# Antibody Fv variants against an Mth938-like domain-containing protein

The target was an Mth938-like domain-containing protein: MRIESYEFGRIVIDGREYRNDVIIFEDHVKGDWWRREGHRLQIEDLDEIVEKKPELLIVGTGYSGLMVVPKNVEDYLNSLGIELKAMDTRKAVDLYNKVSGEKRVIAALHLTC

The starting Fv, with its heavy (HC) and light (LC) chains each numbered sequentially, was: VH: QVQLVQSGAEVKKPGSSVKVSCKASGYNFNNYYIHWVRQAPGQGLEWMGEILAEYDLIDYNQRFKGRVTITADESTSTAYMELSSLRSEDTAVYYCARASNIDGYLLDIWGQGTLVTVSS VL: DIVMTQTPLSLSVTPGQPASISCRSSQSLLYDGVDGAVHWYLQKPGQSPQLLIYEVSNRASGVPDRFSGSGSGTDFTLKISRVEAEDVGVYYCMQTLDDPPTFGQGTKLEIK

The predicted pose of the binder on its target:
Amino acid sequence: MRIESYEFGRIVIDGREYRNDVIIFEDHVKGDWWRREGHRLQIEDLDEIVEKKPELLIVGTGYSGLMVVPKNVEDYLNSLGIELKAMDTRKAVDLYNKVSGEKRVIAALHLTC
Amino acid sequence: QVQLVQSGAEVKKPGSSVKVSCKASGYNFNNYYIHWVRQAPGQGLEWMGEILAEYDLIDYNQRFKGRVTITADESTSTAYMELSSLRSEDTAVYYCARASNIDGYLLDIWGQGTLVTVSS
Amino acid sequence: DIVMTQTPLSLSVTPGQPASISCRSSQSLLYDGVDGAVHWYLQKPGQSPQLLIYEVSNRASGVPDRFSGSGSGTDFTLKISRVEAEDVGVYYCMQTLDDPPTFGQGTKLEIK
């Protein structure tokens, strides 16, 4: 999977456009990533990701990085051996493209604020 | 104690380069962005760029394009900022700062600053 | 670049009196119903900047509750309910909504 472009509210992955939040799995993209709270990541939002047992989860926290990733989420993922990197989505896109061919990576990306 | 300790003050001639170091201790250096911010005498703060050392992920303020190079050495937990083609208006205190792990721009720990004086 | 304009640039306050510092952005920092990309730093004389308020209104660790932040859109305010001698220094607002991050020009607080 490769992210070809990202701007506020719009991402192109492997030639396909998405306008809602996404999860990029190793073999497919989930185009309608819904969270219980849109501005705060919770453990409950991560079930499908945790099932895949990635080495690295990249979380894009929005164009300006305003989605909160609480400490308990970080601790939960670490307890399962999953490395977490959370950053604004512009940076998350760059990181994903840099490492996705070298590690088992999932990216969960908030596309707006 | 989480801290950032910077290299000492430098006096440089116009046209030369300066390389400022920022040694981190008390936390996992690789997991946090290091930012560089400068402050000319009597002036405000200006963001220069950032690095995430683990993945060599670097971004620069376009105002400095071609003149600033930010690097890191994971084995020594040290970030570096090199500014080339120095001019008198580059006289400033240069700070490194660590971003919070939760927000890549919340600069919660700052180095002591490094005065760079550019004079002929 | 987003320009952050602080007012006043300097103020002199009698100890125990309130102080208020304004920061205005050149464009709205309210995005998709969410604001929070404004932070405040204090630089005491001879020291490095220190984080004071993050995401508009949250106090950083160890910051006294006499400091508060508020605002939305283009207008943001830092208030000190009762100024103390240790509050002297230069206050900066910072936006992180868009690259590059930018600071206000600073507000120098002095004691009368």

All structures and outcomes here were predicted by computer, and none was measured in a lab.

## CDR-L3 and the heavy-chain contacts

The first design, LC Asp98→Tyr, ranked far lower than the start. The aspartate had made a salt bridge with target Arg90 and a hydrogen bond to target Tyr63. Losing the charge was a plausible cause, although the mutant could not be placed reliably on the target.

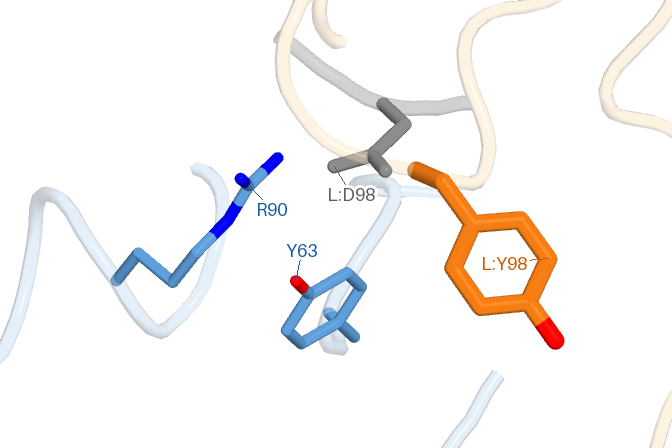
LC Asp98→Tyr near target Tyr63 and Arg90, with the old side chain gray, the new one orange and target residues blue. Dashes in these pictures mark polar contacts in a single prediction; the text follows the consensus of the predictions, so the two can differ.

HC Leu57→Phe with HC Asn101→Asp was computed to be very unfavorable. The leucine had rested against target Asp94, while the asparagine only grazed target Glu74 and Ala86. Without a trustworthy structure, the effects of added bulk and added charge could not be separated.

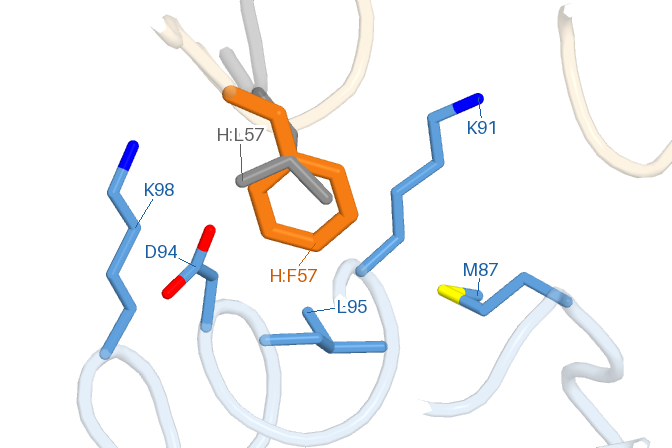
HC Leu57→Phe among target Met87, Lys91, Asp94, Leu95 and Lys98.

Pairing HC Tyr105→Trp with LC Asp98→Leu decreased predicted affinity. The tyrosine had hydrogen-bonded to target Lys91 and lain against it. Tryptophan lacks that hydroxyl and leucine cannot pair with target Arg90, so either loss may have mattered, but the new arrangement was uncertain.

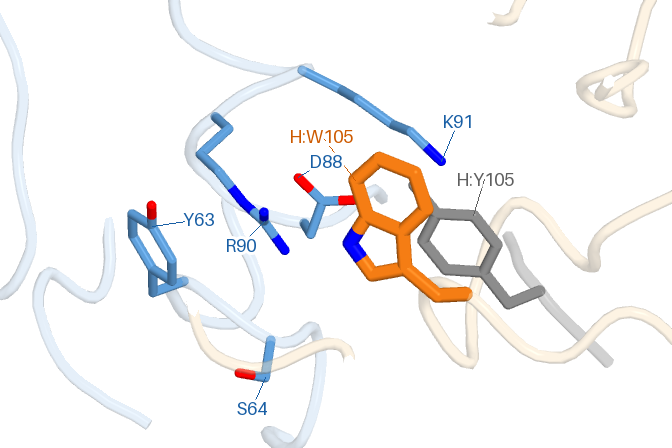
HC Tyr105→Trp with target Asp88, Arg90 and Lys91.

A design combining HC Tyr33→Gln, HC Tyr55→Asp and LC Gly36→Phe badly underperformed in silico and gave no dependable binding mode. HC Tyr55 had hydrogen-bonded to target Glu83 and Lys103 and covered Lys85, Leu95 and Val99, a job that a short acid probably could not do. However, HC Tyr33 had touched target Lys91 and LC Gly36 had skimmed target Leu66, so the blame could be shared.

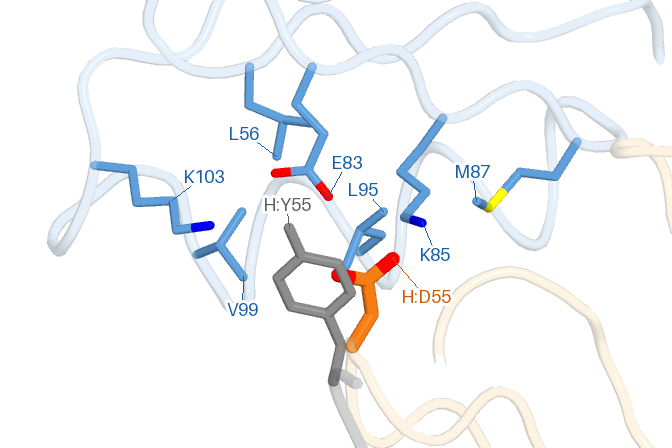
HC Tyr55→Asp, laid onto the earlier design's pose, near target Glu83, Lys85, Leu95, Val99 and Lys103.

HC Asp103→Ser, LC Asp98→Ile and LC Asp99→Trp together were predicted to be very harmful, leaving the start as the best design so far. HC Asp103 had hardly reached target Gly65, whereas both LC aspartates had formed salt bridges with target Arg90. The hydrophobic replacements presumably left that arginine unpaired, though the model settled on no clear complex.

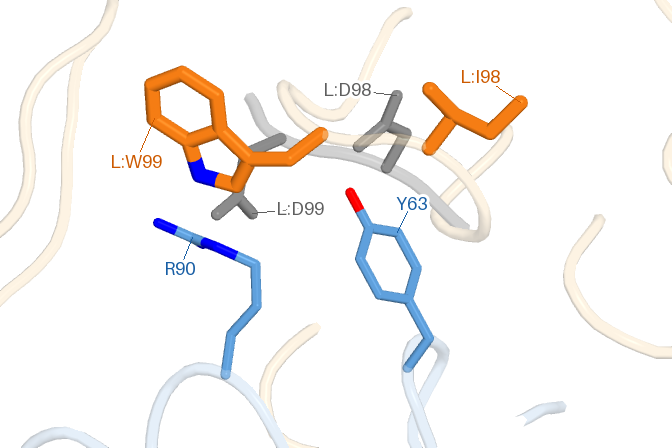
LC Asp98→Ile and LC Asp99→Trp beside target Tyr63 and Arg90.

## CDR-H3 and the surrounding loops

HC Ser100→Tyr with HC Gly104→His increased predicted affinity. The serine had lacked a consistent partner, but the tyrosine lay against target Glu74 and hydrogen-bonded to it. The histidine leaned on target Lys91, which the glycine had only brushed. Larger side chains apparently bridged gaps here, though neither was tested alone. Both were carried forward.

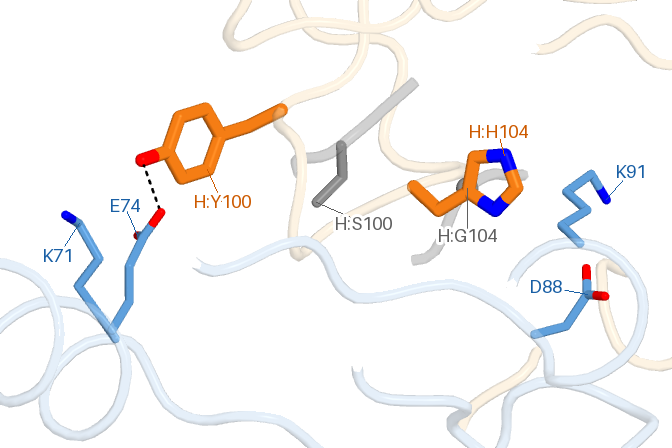
HC Ser100→Tyr and HC Gly104→His with target Lys71, Glu74, Asp88 and Lys91.

Adding LC Tyr31→Ser, LC Asp32→Pro and LC Leu97→Tyr gave a design that ranked higher again, and all three were kept. The local contacts did not explain this. Ser31 retained target Cys113 but lost Phe8 and Leu66, Pro32 gave up a hydrogen bond to target His39, and Tyr97 kept only the backbone hydrogen bond to target Ser64. Gains elsewhere may have compensated: HC His104 reached target Met87, HC Tyr105 hydrogen-bonded to target Asp88, and LC Val34 met target Leu66.

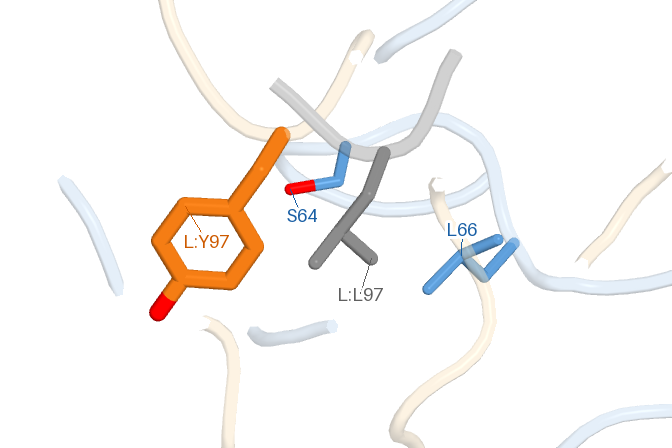
LC Leu97→Tyr next to target Ser64 and Leu66.

With HC Asn30→Asp, HC Ile102→His and LC Gly36→Val, predicted affinity fell sharply from the best design so far. HC position 30 lost its backbone hydrogen bond to target Lys85. The histidine traded isoleucine's contact with target Val69 for Glu74, Leu84 and a hydrogen bond to the Ala86 backbone. It may have crowded HC Tyr100 and Asn101, which both lost interactions with target Glu74. LC position 36 remained marginal.

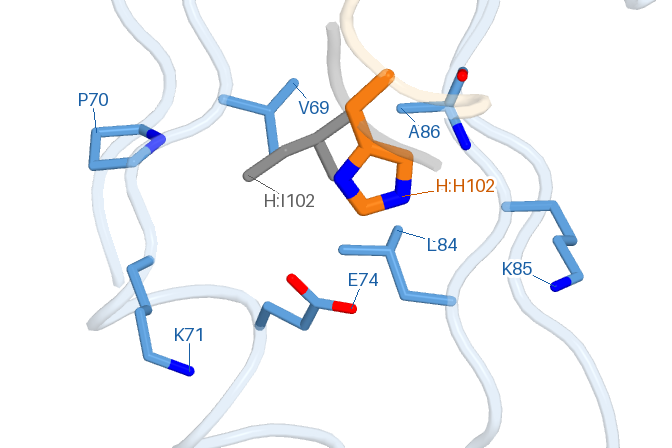
HC Ile102→His near target Val69, Glu74, Leu84 and Ala86.

HC Tyr100→Arg, LC Gly33→Glu and LC Asp98→Glu were computed to be unfavorable as a set. Despite its complementary charge, the arginine did not take over tyrosine's hold on target Glu74. LC Glu98 lost target Tyr63 and Arg90, suggesting that length mattered there as well as charge. LC position 33 stayed at the fringe of target His39.

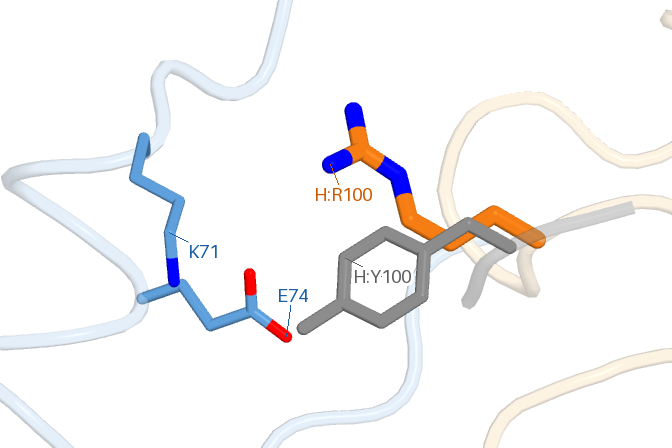
HC Tyr100→Arg with target Lys71 and Glu74.

On its own, HC Asn101→Asp ranked lower. In the best design so far, this asparagine hydrogen-bonded to target Glu74 and the backbone of Leu84 and Ala86, while resting on Lys85. Aspartate held none of these. It has a similar shape but cannot donate hydrogen bonds, and target Glu74 probably repelled it.

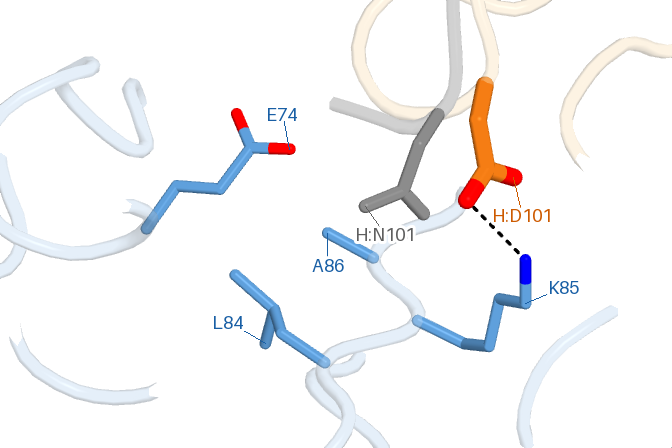
HC Asn101→Asp beside target Glu74, Leu84, Lys85 and Ala86.

Combining HC Leu57→Ile, HC Tyr100→Leu and LC Val34→Trp caused a large decrease in predicted affinity. HC Leu57 had contacted target Asp94 and Leu95, and LC Val34 had nestled among target His39, Leu66 and Cys113. Tryptophan may have been too large there, and HC Leu100 could not hydrogen-bond to target Glu74, but the structure was too uncertain to tell what mattered.

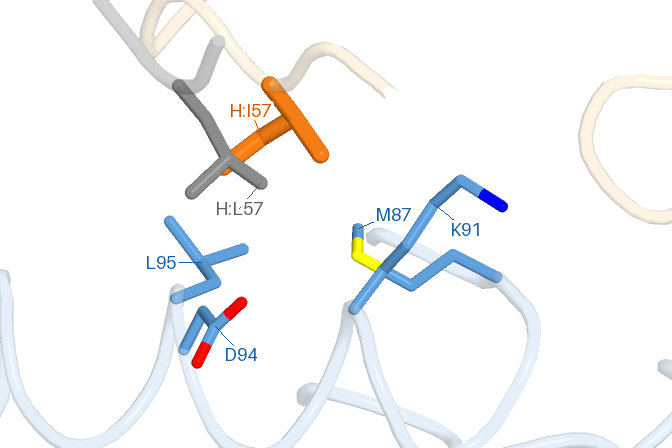
HC Leu57→Ile among target Met87, Lys91, Asp94 and Leu95.

## CDR-L1 and HC position 101

LC Ser31→Tyr, a return to the starting residue, outperformed the best design so far in silico and was carried forward. Serine had touched only target Cys113. Tyrosine also covered target Phe8, Ser64 and Leu66 and hydrogen-bonded to Ser64, so a ring with a polar tip seemed to suit this largely nonpolar patch. The earlier LC triple mutant had probably improved despite its serine.

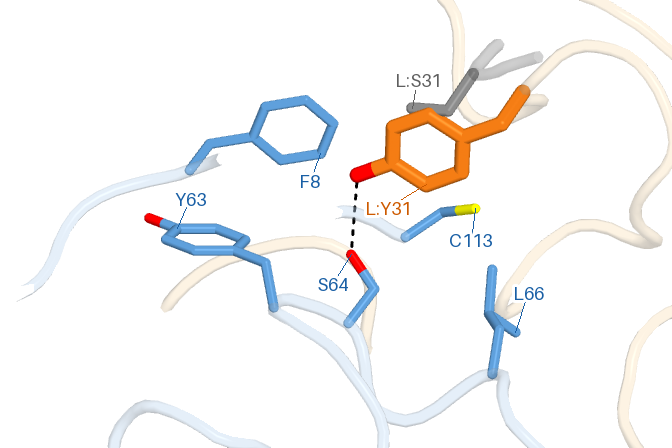
LC Ser31→Tyr with target Phe8, Ser64, Leu66 and Cys113.

HC Asn31→Asp plus HC Asn101→Ser was predicted to be harmful. HC position 31 scarcely touched target Lys85 either way. The serine lost asparagine's hydrogen bonds and merely brushed target Ala86 and Met87, making its shorter reach the likelier cause.

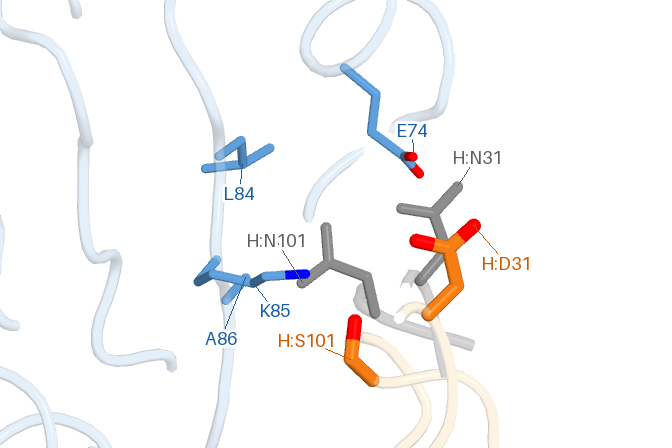
HC Asn101→Ser and HC Asn31→Asp near target Glu74, Leu84, Lys85 and Ala86.

The design carrying HC Tyr100→Asp, HC Asn101→Ile and LC Tyr31→Ser ranked much lower. Neither HC position hydrogen-bonded to target Glu74 any longer, and the LC serine kept only a glancing contact with target Phe8. Both chains lost interactions, so no single mutation could be blamed.

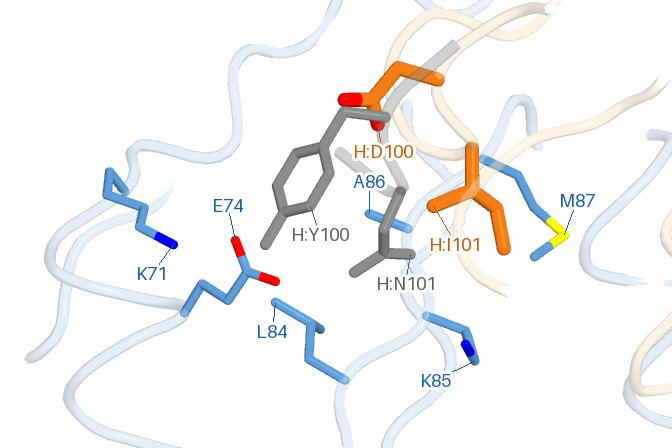
HC Asn101→Ile and HC Tyr100→Asp with target Glu74, Lys85, Ala86 and Met87.

HC Asn101→Ile alone was computed to be strongly unfavorable. Isoleucine sat against target Lys85 and Met87 but made none of the amide's hydrogen bonds, and HC Tyr33 also let go of target Ala86 and Met87. Nonpolar contact appeared to be a poor substitute for pairing with this strand's backbone.

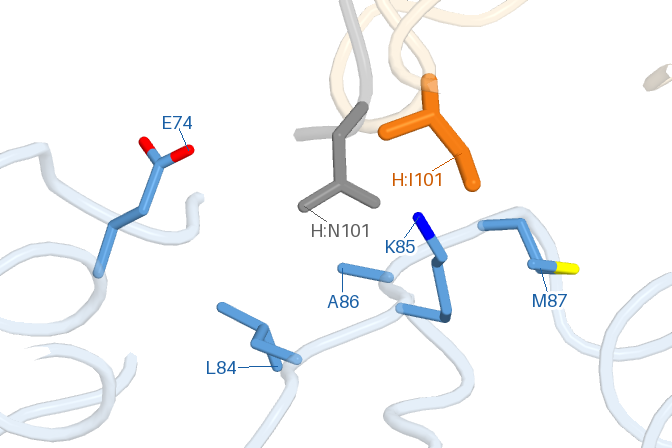
HC Asn101→Ile beside target Glu74 and Leu84 through Met87.

After LC Ala37→Leu, predicted affinity dropped steeply. Both side chains contacted target Leu66, so the local contact offered no explanation. Elsewhere, HC Tyr33 lost its hydrogen bond to the target Ala86 backbone, and both it and HC His104 lost target Met87. The extra bulk may have shifted how the Fv sat.

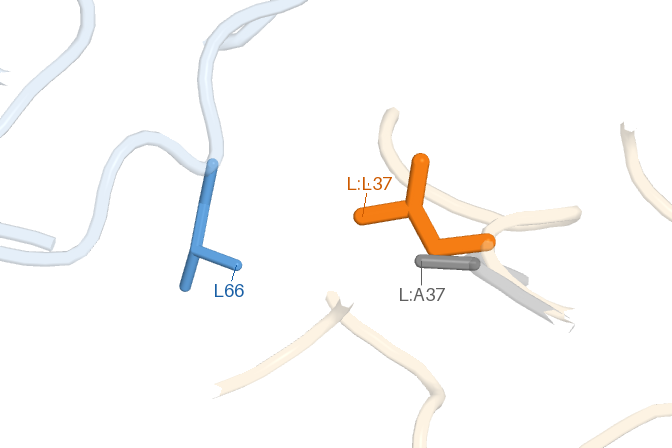
LC Ala37→Leu near target Leu66, with the old binder laid onto the new pose.

HC Asn101→Tyr, HC Tyr105→Lys and LC Tyr97→Ser together underperformed by a wide margin in silico. HC Tyr101 still hydrogen-bonded to target Glu74, but no longer to the Leu84 and Ala86 backbone. HC Lys105 exchanged hydrogen bonds to target Asp88 and Lys91 for a salt bridge with Asp88, possibly offset by repulsion from nearby target Arg90. LC Ser97 preserved the backbone hydrogen bond to target Ser64.

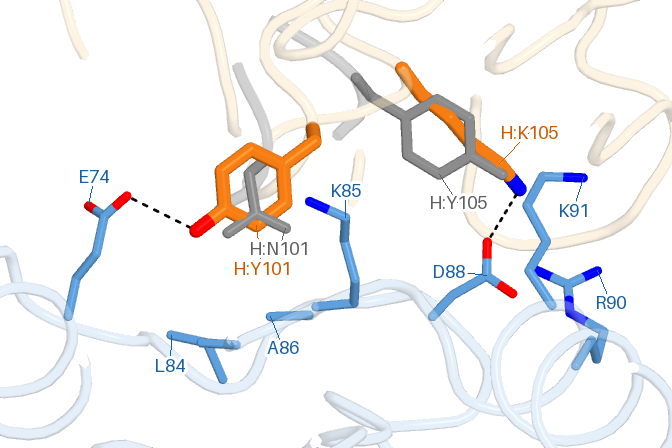
HC Asn101→Tyr and HC Tyr105→Lys with target Glu74, Leu84, Ala86, Asp88, Arg90 and Lys91.

## The whole interface

The best design overall came from the LC Ser31→Tyr step and ranked far above the start, differing from it by HC Ser100→Tyr, HC Gly104→His, LC Asp32→Pro and LC Leu97→Tyr.

Its sequence was: VH: QVQLVQSGAEVKKPGSSVKVSCKASGYNFNNYYIHWVRQAPGQGLEWMGEILAEYDLIDYNQRFKGRVTITADESTSTAYMELSSLRSEDTAVYYCARAYNIDHYLLDIWGQGTLVTVSS VL: DIVMTQTPLSLSVTPGQPASISCRSSQSLLYPGVDGAVHWYLQKPGQSPQLLIYEVSNRASGVPDRFSGSGSGTDFTLKISRVEAEDVGVYYCMQTYDDPPTFGQGTKLEIK

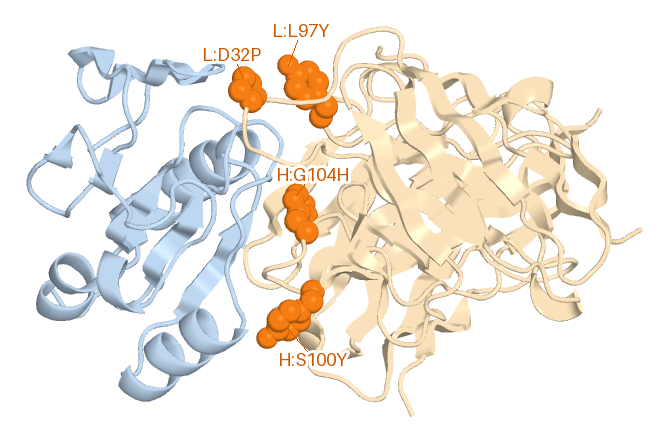
The final complex, with the target pale blue, the binder pale orange and side chains that differ from the start as orange spheres.

Against this target, the predictions favored an amide at HC position 101 to hydrogen-bond with target Glu74 and the Leu84 and Ala86 backbone, and a tyrosine at LC position 31 to cover target Phe8, Ser64, Leu66 and Cys113. They also favored a short acid at LC position 98, facing target Tyr63 and Arg90, and a small side chain at LC position 37. Single mutations supported each of these preferences.

The evidence for other positions came from combined mutations and was less direct. The favored design used HC Tyr55 across target Glu83, Leu95, Val99 and Lys103, HC Tyr100 against target Glu74, and HC His104 and Tyr105 around target Met87, Asp88 and Lys91. In its modelled structure, HC Glu50, HC Asp59 and LC Asp99 also supplied negative charge to target Lys91.

The predictions argued against removing the acids facing target Arg90, placing an acid beside target Glu74, adding bulk at LC position 37, or trading hydrogen bonds to the target backbone for nonpolar contact.